A glutamate sits on a helix of the target, a bacterial phage-related protein, one turn from a phenylalanine, placing a charge directly beside a hydrophobic surface. A 94-residue minibinder of three helices lies across this site. All structures and binding outcomes here are computed, and none has been measured.

Target sequence: MPFVLDVSKIANIQGMNWTVSYFNERVREEITKWPVGIYADFLRLIFLMEEHGADLRLPHSRAMGDGLFELRCKGEEGIGRVFYCTLVGRQIVILHSFIKKTQETPDRELKTARKRLKEVKHG

Starting binder sequence: SPDELLEMLPEDVKAQLREISENFEREVEASYKRFKKTMKKLRKKGKNFAAMSKEEQEALLAEVAASIAKFESEFRAAFEKSKAEKRAVALAAQ

Structure prediction before any mutation:
């Protein structure tokens, strides 16, 4: 019975791991310019998400409702926040990011992330 | 789906896949700890950055860049190893 499955699909990387992509190149470029400590934490968390998925309750991840999630990346320099969503087929899409300057999330940043979420889900 | 296919695997195969994932996690956390230790030393070395010569400043910035590049490389290697190991387990289960 275990060999009824299409082994080529199971052995395929996408079948066992999550993939991470970005809404556009600008989003990726902005994150690579983060202070090095915050960027290193981002890399650590992204690779853990690629292994375990978006809903693995990482200490730095929370659901924002309507399929939007927030990842908090912490370094010596401060906190970066990353908004992302998931798509069918174990895909994670990074929608928006910013460096936290206040304790509250600015409404503008959340609105940008939700607009991009709609674009990714529709198109 | 991928979740349904993974759940149908024999328990000994699923246990092997979990062990591979746990090893990956340990490698990632170990690499991150080494990176933090290196950055702590570099931050201390650079506490008087403005008083350093231009050559000393450039060298320190290069050490920081090398440290993050090494960290990222270690993560990619661990991830590729994990994927290869999972693929081998899946192929052996046919």
């Amino acid at each position: 019975m275990p060999f009824v499955l299409d082994v080529s699909k199971i052995a395929n990387i996408q079948g066992m791991n999550w993939t991470v992509s970005y809404f556009n190149e600008r989003v990726r470029e902005e994150i690579t310019k983060w202070p090095v400590g915050i960027y290193a934490d981002f890399l650590r968390l992204i690779f853990l998400m690629e292994e375990h998925g978006a809903d693995l309750r990482l200490p730095h991840s929370r659901a924002m409702g309507d399929g939007l999630f927030e990842l908090r990346c912490k370094g010596e320099e401060g906190i970066g926040r990353v908004f992302y969503c998931t798509l069918v087929g174990r895909q994670i899409v990074i929608l928006h990011s910013f460096i936290k300057k206040t304790q509250e999330t600015p409404d503008r940043e959340l609105k940008t992330a939700r607009k991009r979420l709609k674009e990714v889900k529709h198109g | 789906s991928p979740d349904e296919l993974l759940e149908m695997l024999p328990e000994d195969v699923k246990a092997q896949l979990r062990e591979i994932s746990e090893n990956f996690e340990r490698e990632v956390e170990a690499s991150y700890k080494r990176f933090k230790k290196t950055m702590k030393k570099l931050r201390k070395k650079g506490k008087n950055f403005a008083a350093m010569s231009k050559e000393e400043q450039e060298a320190l910035l290069a050490e920081v860049a090398a440290s993050i590049a090494k960290f990222e490389s270690e993560f990619r290697a661990a991830f590729e190893k994990s994927k290869a190991e999972k693929r081998a387990v899946a192929l052996a289960a046919q």

Each variant is built on the running best, initially the starting binder, and compared with it.

In V28I+E72I, the binder loses Val28, which grazes target Arg44 and Leu48, and Glu72, which rests against target Leu43. Against the target, this variant is predicted to perform far worse than the running best. No reliable bound arrangement emerges, so contacts cannot explain the result, and neither change can be singled out.

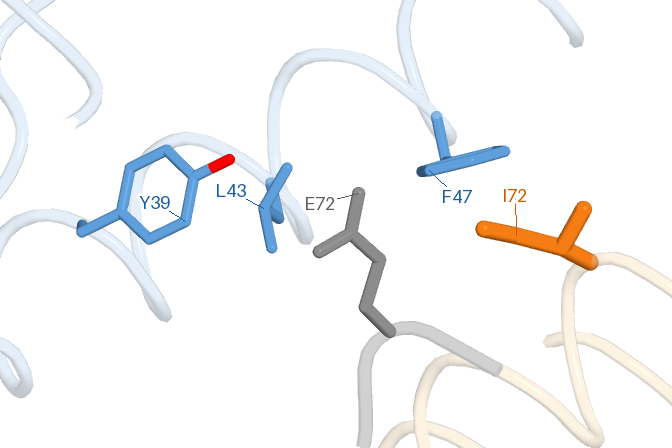
E72I is overlaid on the earlier design's pose near target Tyr39, Leu43 and Phe47, with the old side chain gray, the new one orange and target residues blue. Only one of the repeated predictions is pictured each time, with dashes for its possible hydrogen bonds; the discussion ignores those that don't recur across predictions.

The binder is altered by F35M, at a second-helix position whose ring lies against target Ala40. Its modelled grip is thereby greatly loosened, and it can no longer be placed with confidence. A flexible methionine may cover the surface around this small alanine less well than a rigid ring.

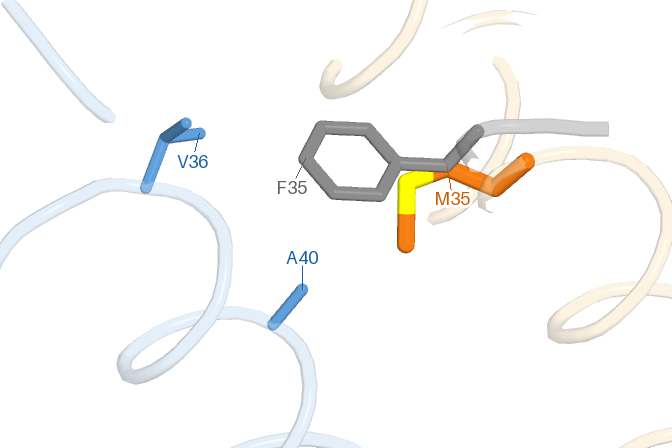
F35M is shown with target Val36 and Ala40.

F79L replaces a third-helix ring that contacts target Asn17, Phe47 and Glu50. In this model, the change appears to leave the binder better at binding the target, and it is carried forward. Leu79 keeps the contacts with Phe47 and Glu50, while binder Lys83 takes over at Asn17 and binder Phe24 reaches target Leu48. The smaller hydrophobic side chain probably lets its neighbors settle more closely.

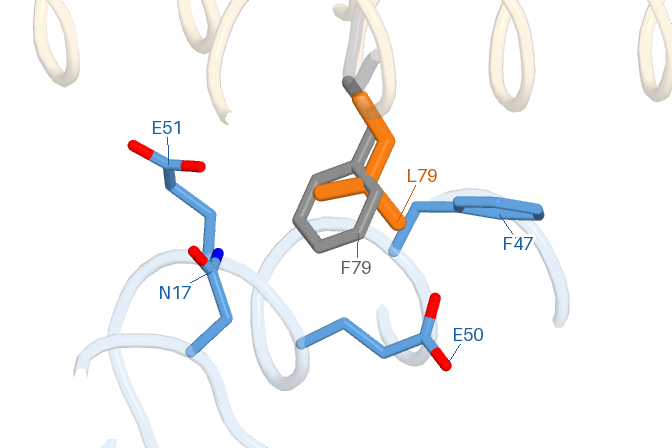
F79L is shown with target Asn17, Phe47, Glu50 and Glu51.

M8S+F24K alters binder Met8, which brushes target Phe3 and Leu5, and binder Phe24, which covers target Phe47, Leu48 and Glu51. Modelled in complex, the variant is seemingly a much weaker binder. Ser8 makes no lasting contact, Lys24 only skims Phe47, and the binder shifts, with its Phe75 leaving target Leu43 and Arg44. Putting a charge on a hydrophobic patch is a plausible cause, although M8S may contribute.

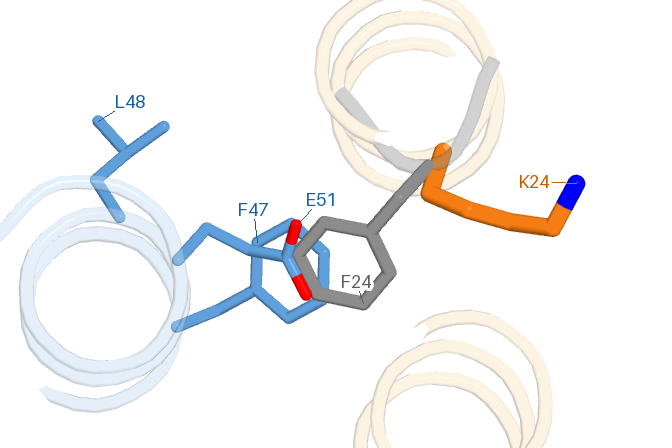
F24K is shown with target Phe47, Leu48 and Glu51.

I20Y+R87F puts aromatic rings in place of binder Ile20, marginally in contact with target Glu51, and binder Arg87, which has no consistent target partner. The prediction is a large loss in affinity. Phe87 reaches target Ile10 and Gln14, but Tyr20 finds no stable contact and binder Leu79 parts from target Glu50. Added contacts need not improve a design, and these do not reveal which change is costly.

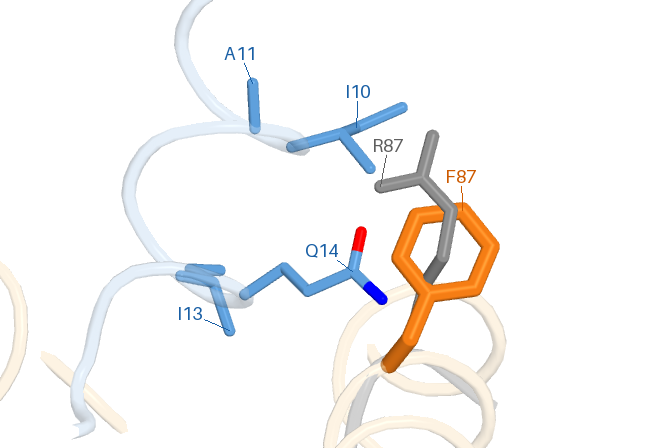
R87F is shown with target Ile10, Ala11, Ile13 and Gln14.

S21D+V64K changes binder Ser21, which hydrogen-bonds to target Glu51, and binder Val64, which lightly touches target Val36. For this variant, we would expect binding to be far weaker than the running best's. The complex has no dependable geometry. Repulsion between Asp21 and Glu51 is a candidate explanation, though this pair alone cannot separate it from an effect of Lys64.

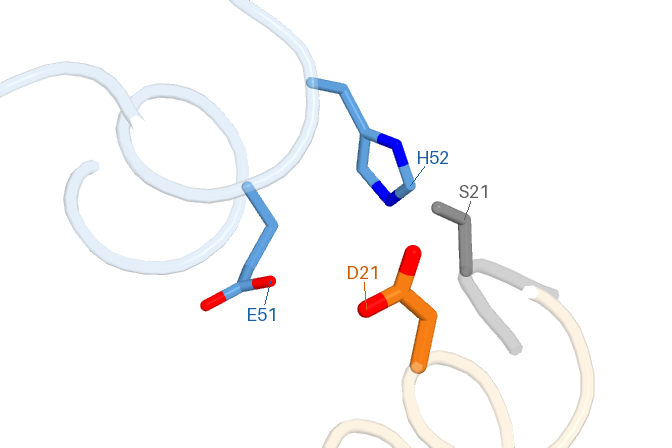
S21D is shown with target Glu51 and His52.

F24Y+E29Q adds a hydroxyl to the binder ring over target Phe47, Leu48 and Glu51, and neutralizes binder Glu29, which forms a salt bridge with target Arg44. The variant is predicted to perform far worse than the running best. Tyr24 hydrogen-bonds to the Phe47 backbone but leaves Leu48, and Gln29 only grazes Arg44 and Leu48. Binder Ser82 also loses its hydrogen bond to Glu51. The hydroxyl may unsettle this closely fitted region, or the lost charge may matter.

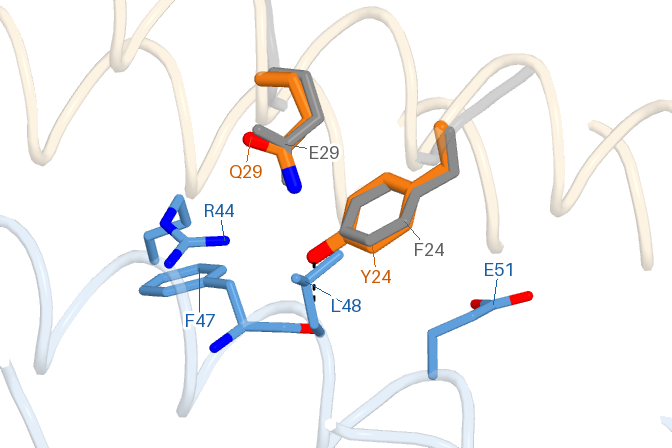
F24Y and E29Q are shown with target Arg44, Phe47, Leu48 and Glu51.

The binder is altered by S21D alone, removing the serine hydroxyl that bonds to target Glu51. Its predicted grip is thereby sharply loosened, and no credible bound position remains. This change is therefore sufficient for a large loss without V64K, probably because it replaces a hydrogen-bond donor with a carboxylate facing another carboxylate.

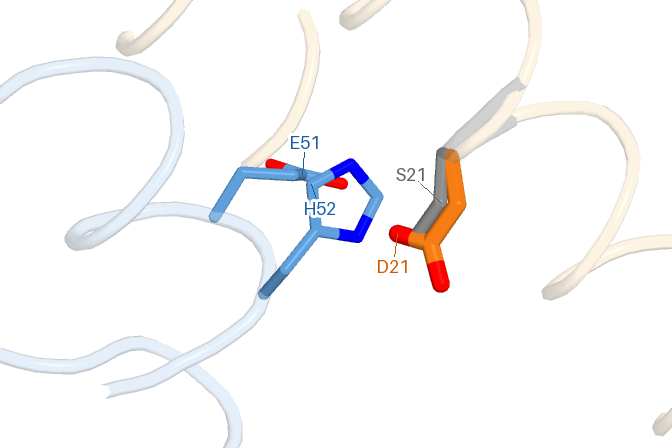
S21D is overlaid on the earlier design's pose beside target Glu51 and His52.

I68L+L91K changes two third-helix residues: Ile68, against target Val36 and Tyr39, and Leu91, just touching target Ala11. In this model, the pair appears to leave binding no better or worse, and it is not kept. Leu68 retains its partners and adds target Ala40, while Lys91 skims target Ile10. The salt bridge from binder Arg43 to target Glu77 is lost. Position 68 seems to accept either aliphatic shape.

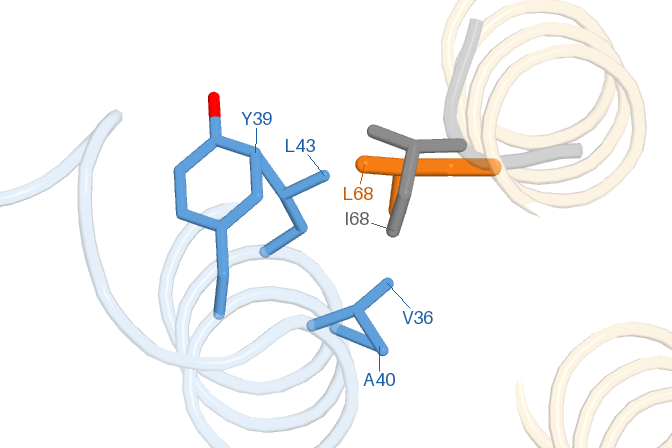
I68L is shown with target Val36, Tyr39, Ala40 and Leu43.

K86F+Q94L replaces binder Lys86, which forms a salt bridge with target Glu51, and the binder's terminal Gln94, which lies against target Val7. The modelled variant is seemingly a far weaker binder, and its placement is uncertain. Depriving Glu51 of a positive partner is a likely reason, but the changes are not tested separately.

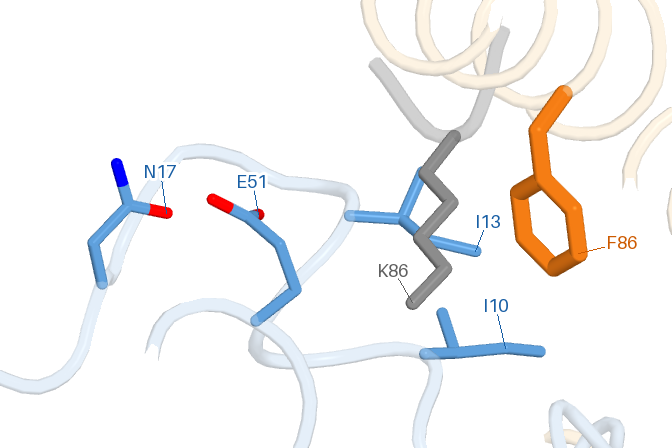
K86F is shown with target Ile10, Ile13, Asn17 and Glu51.

E25L changes a second-helix glutamate that leans on target Leu48 and, in the starting design, hydrogen-bonds to target His52. The computed result is a large loss in affinity, with no well-defined complex. Although leucine might seem suited to Leu48, a polar group may be needed this close to the histidine.

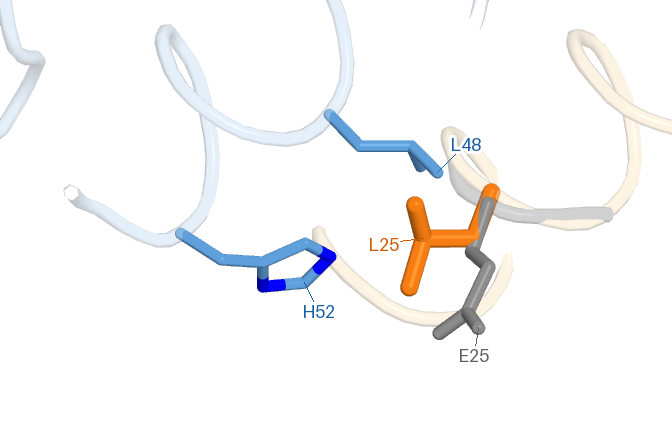
E25L is overlaid on the earlier design's pose beside target Leu48 and His52.

E29Q+S82D alters binder Glu29, paired with target Arg44, and binder Ser82, hydrogen-bonded to target Glu51. We would expect binding to be much weaker than the running best's, and no trustworthy contacts can be read. Asp82 may repel Glu51, as proposed for Asp21. However, both variants containing E29Q fare badly, so that change cannot be excluded.

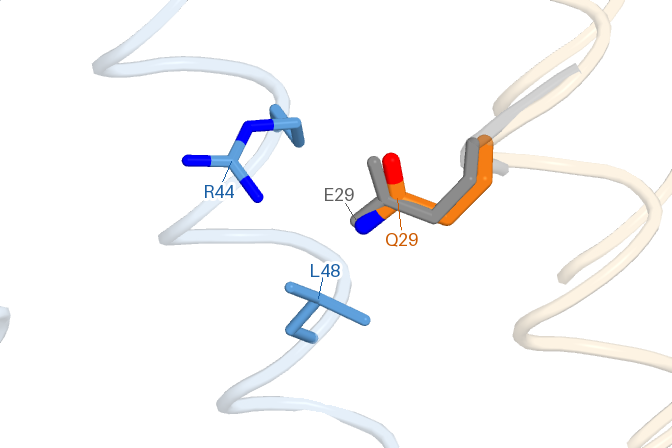
E29Q is overlaid on the earlier design's pose beside target Arg44 and Leu48.

M39E+K83R changes binder Met39, which brushes target Val36, and binder Lys83, which rests on target Asn17. The variant is predicted to perform better than the running best, and both changes are carried forward. Arg83 keeps Asn17 and hydrogen-bonds to the backbones of target Trp18 and Glu50, whereas Glu39 sits near the like charge of target Glu77. The guanidinium's ability to bridge backbone carbonyls may outweigh that repulsion, though neither change is isolated.

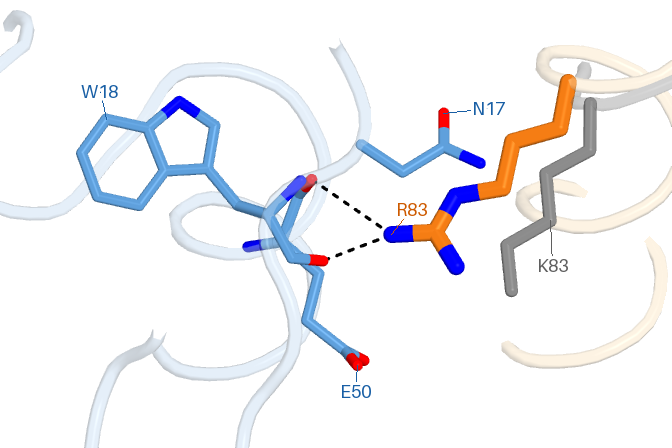
K83R is shown with target Asn17, Trp18 and Glu50.

The binder's third helix is altered by F71L+A90W, where Phe71 contacts target Ala40 and Leu43 and Ala90 contacts target Ile13. Its modelled grip is thereby tightened, and both changes are kept. Leu71 retains only Ala40, while Trp90 spans target Ile13 and Met16 and binder Leu91 also meets Ile13. Broader hydrophobic coverage there may explain the gain, although Leu71 could contribute. The salt bridge from binder Glu29 to target Arg44 disappears, suggesting that it is dispensable in this design.

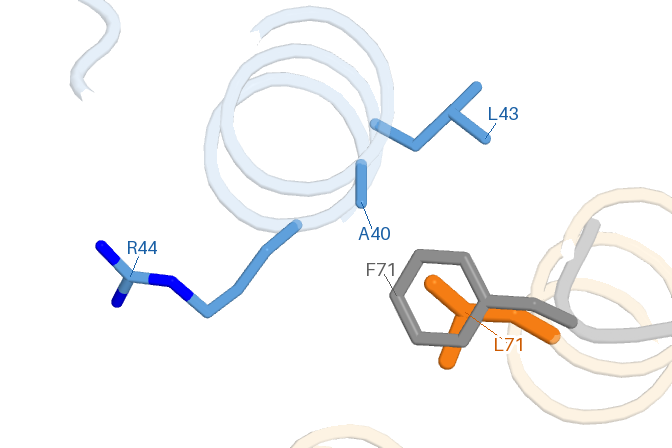
F71L is shown with target Ala40, Leu43 and Arg44.

P2W+R87I replaces binder Pro2, against target Met16 and Arg90, and binder Arg87, now against target Ile13. In this model, binding appears essentially unchanged, and the running best stands. Ile87 keeps Ile13, and Trp2 extends onto target Asn12, Ile13 and Gly15, bonding to the Asn12 backbone. Binder Leu5 and Leu6 leave Met16, so the new packing may merely displace the old.

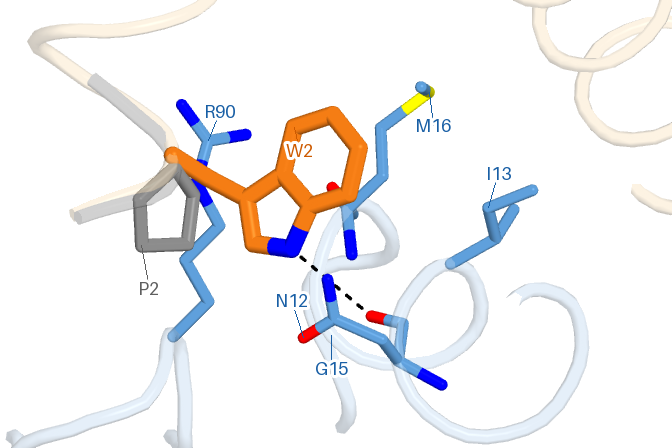
P2W is shown with target Asn12, Ile13, Gly15, Met16 and Arg90.

F35V+E39L changes binder Phe35, which covers target Val36 and Ala40, and binder Glu39, near target Glu77. Modelled in complex, the variant is seemingly no different as a binder and is not retained. Val35 scarcely reaches Ala40, but Leu39 covers Val36 and removes the like-charge pairing, while binder Glu29 regains target Arg44. Such compensation may explain why losing the ring is tolerated here but not in F35M, which was also made on a different background.

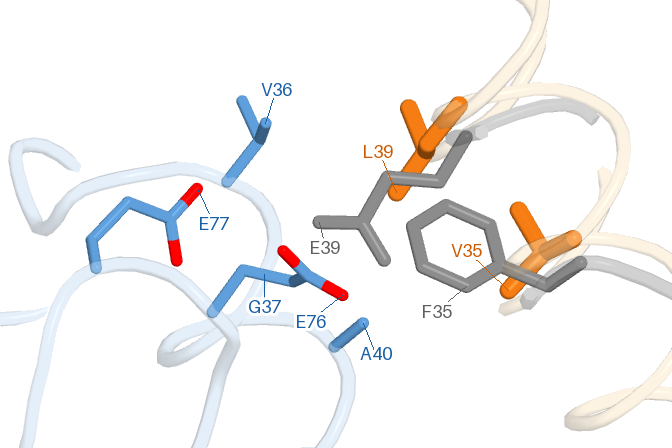
E39L and F35V are shown with target Val36, Gly37, Ala40, Glu76 and Glu77.

The overall best design carries M39E+F71L+F79L+K83R+A90W. It is predicted to bind far better than the start, with a confidently modelled interface.

Final binder sequence: SPDELLEMLPEDVKAQLREISENFEREVEASYKRFKKTEKKLRKKGKNFAAMSKEEQEALLAEVAASIAKLESEFRAALEKSRAEKRAVWLAAQ

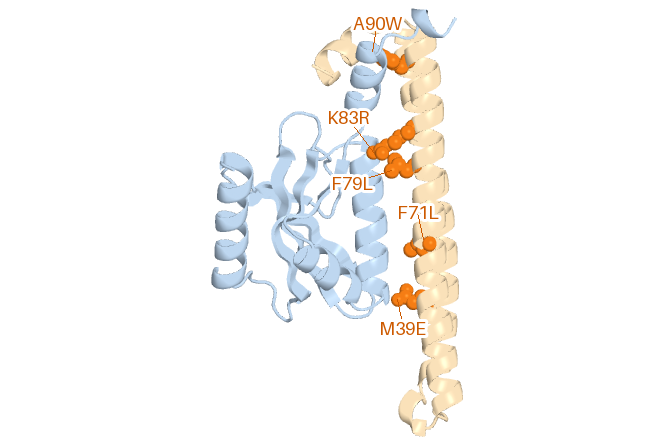
The whole final complex is shown with the target pale blue, the binder pale orange and side chains that differ from the start as orange spheres.

The predictions favor a binder that surrounds target Glu51 with hydrogen-bond donors and positive charge, supplied by Ser21, Ser82 and Lys86, and that offers Glu25 to target His52. Around target Phe47 they favor hydrophobic binder residues: phenylalanine at 24 and 75, and leucine rather than phenylalanine at 79. Target Val36 and Ala40 suit nonpolar cover from binder position 68 and from 35 or 39. Binder Arg83, reaching the target backbone, and binder Trp90, over target Ile13 and Met16, each belong to a favored pair of changes.

The clearest changes to avoid are aspartate at binder position 21, leucine at 25 and methionine at 35. Paired changes also caution against an acid at 82, a lysine or tyrosine at 24, and removal of the positive charge at 86.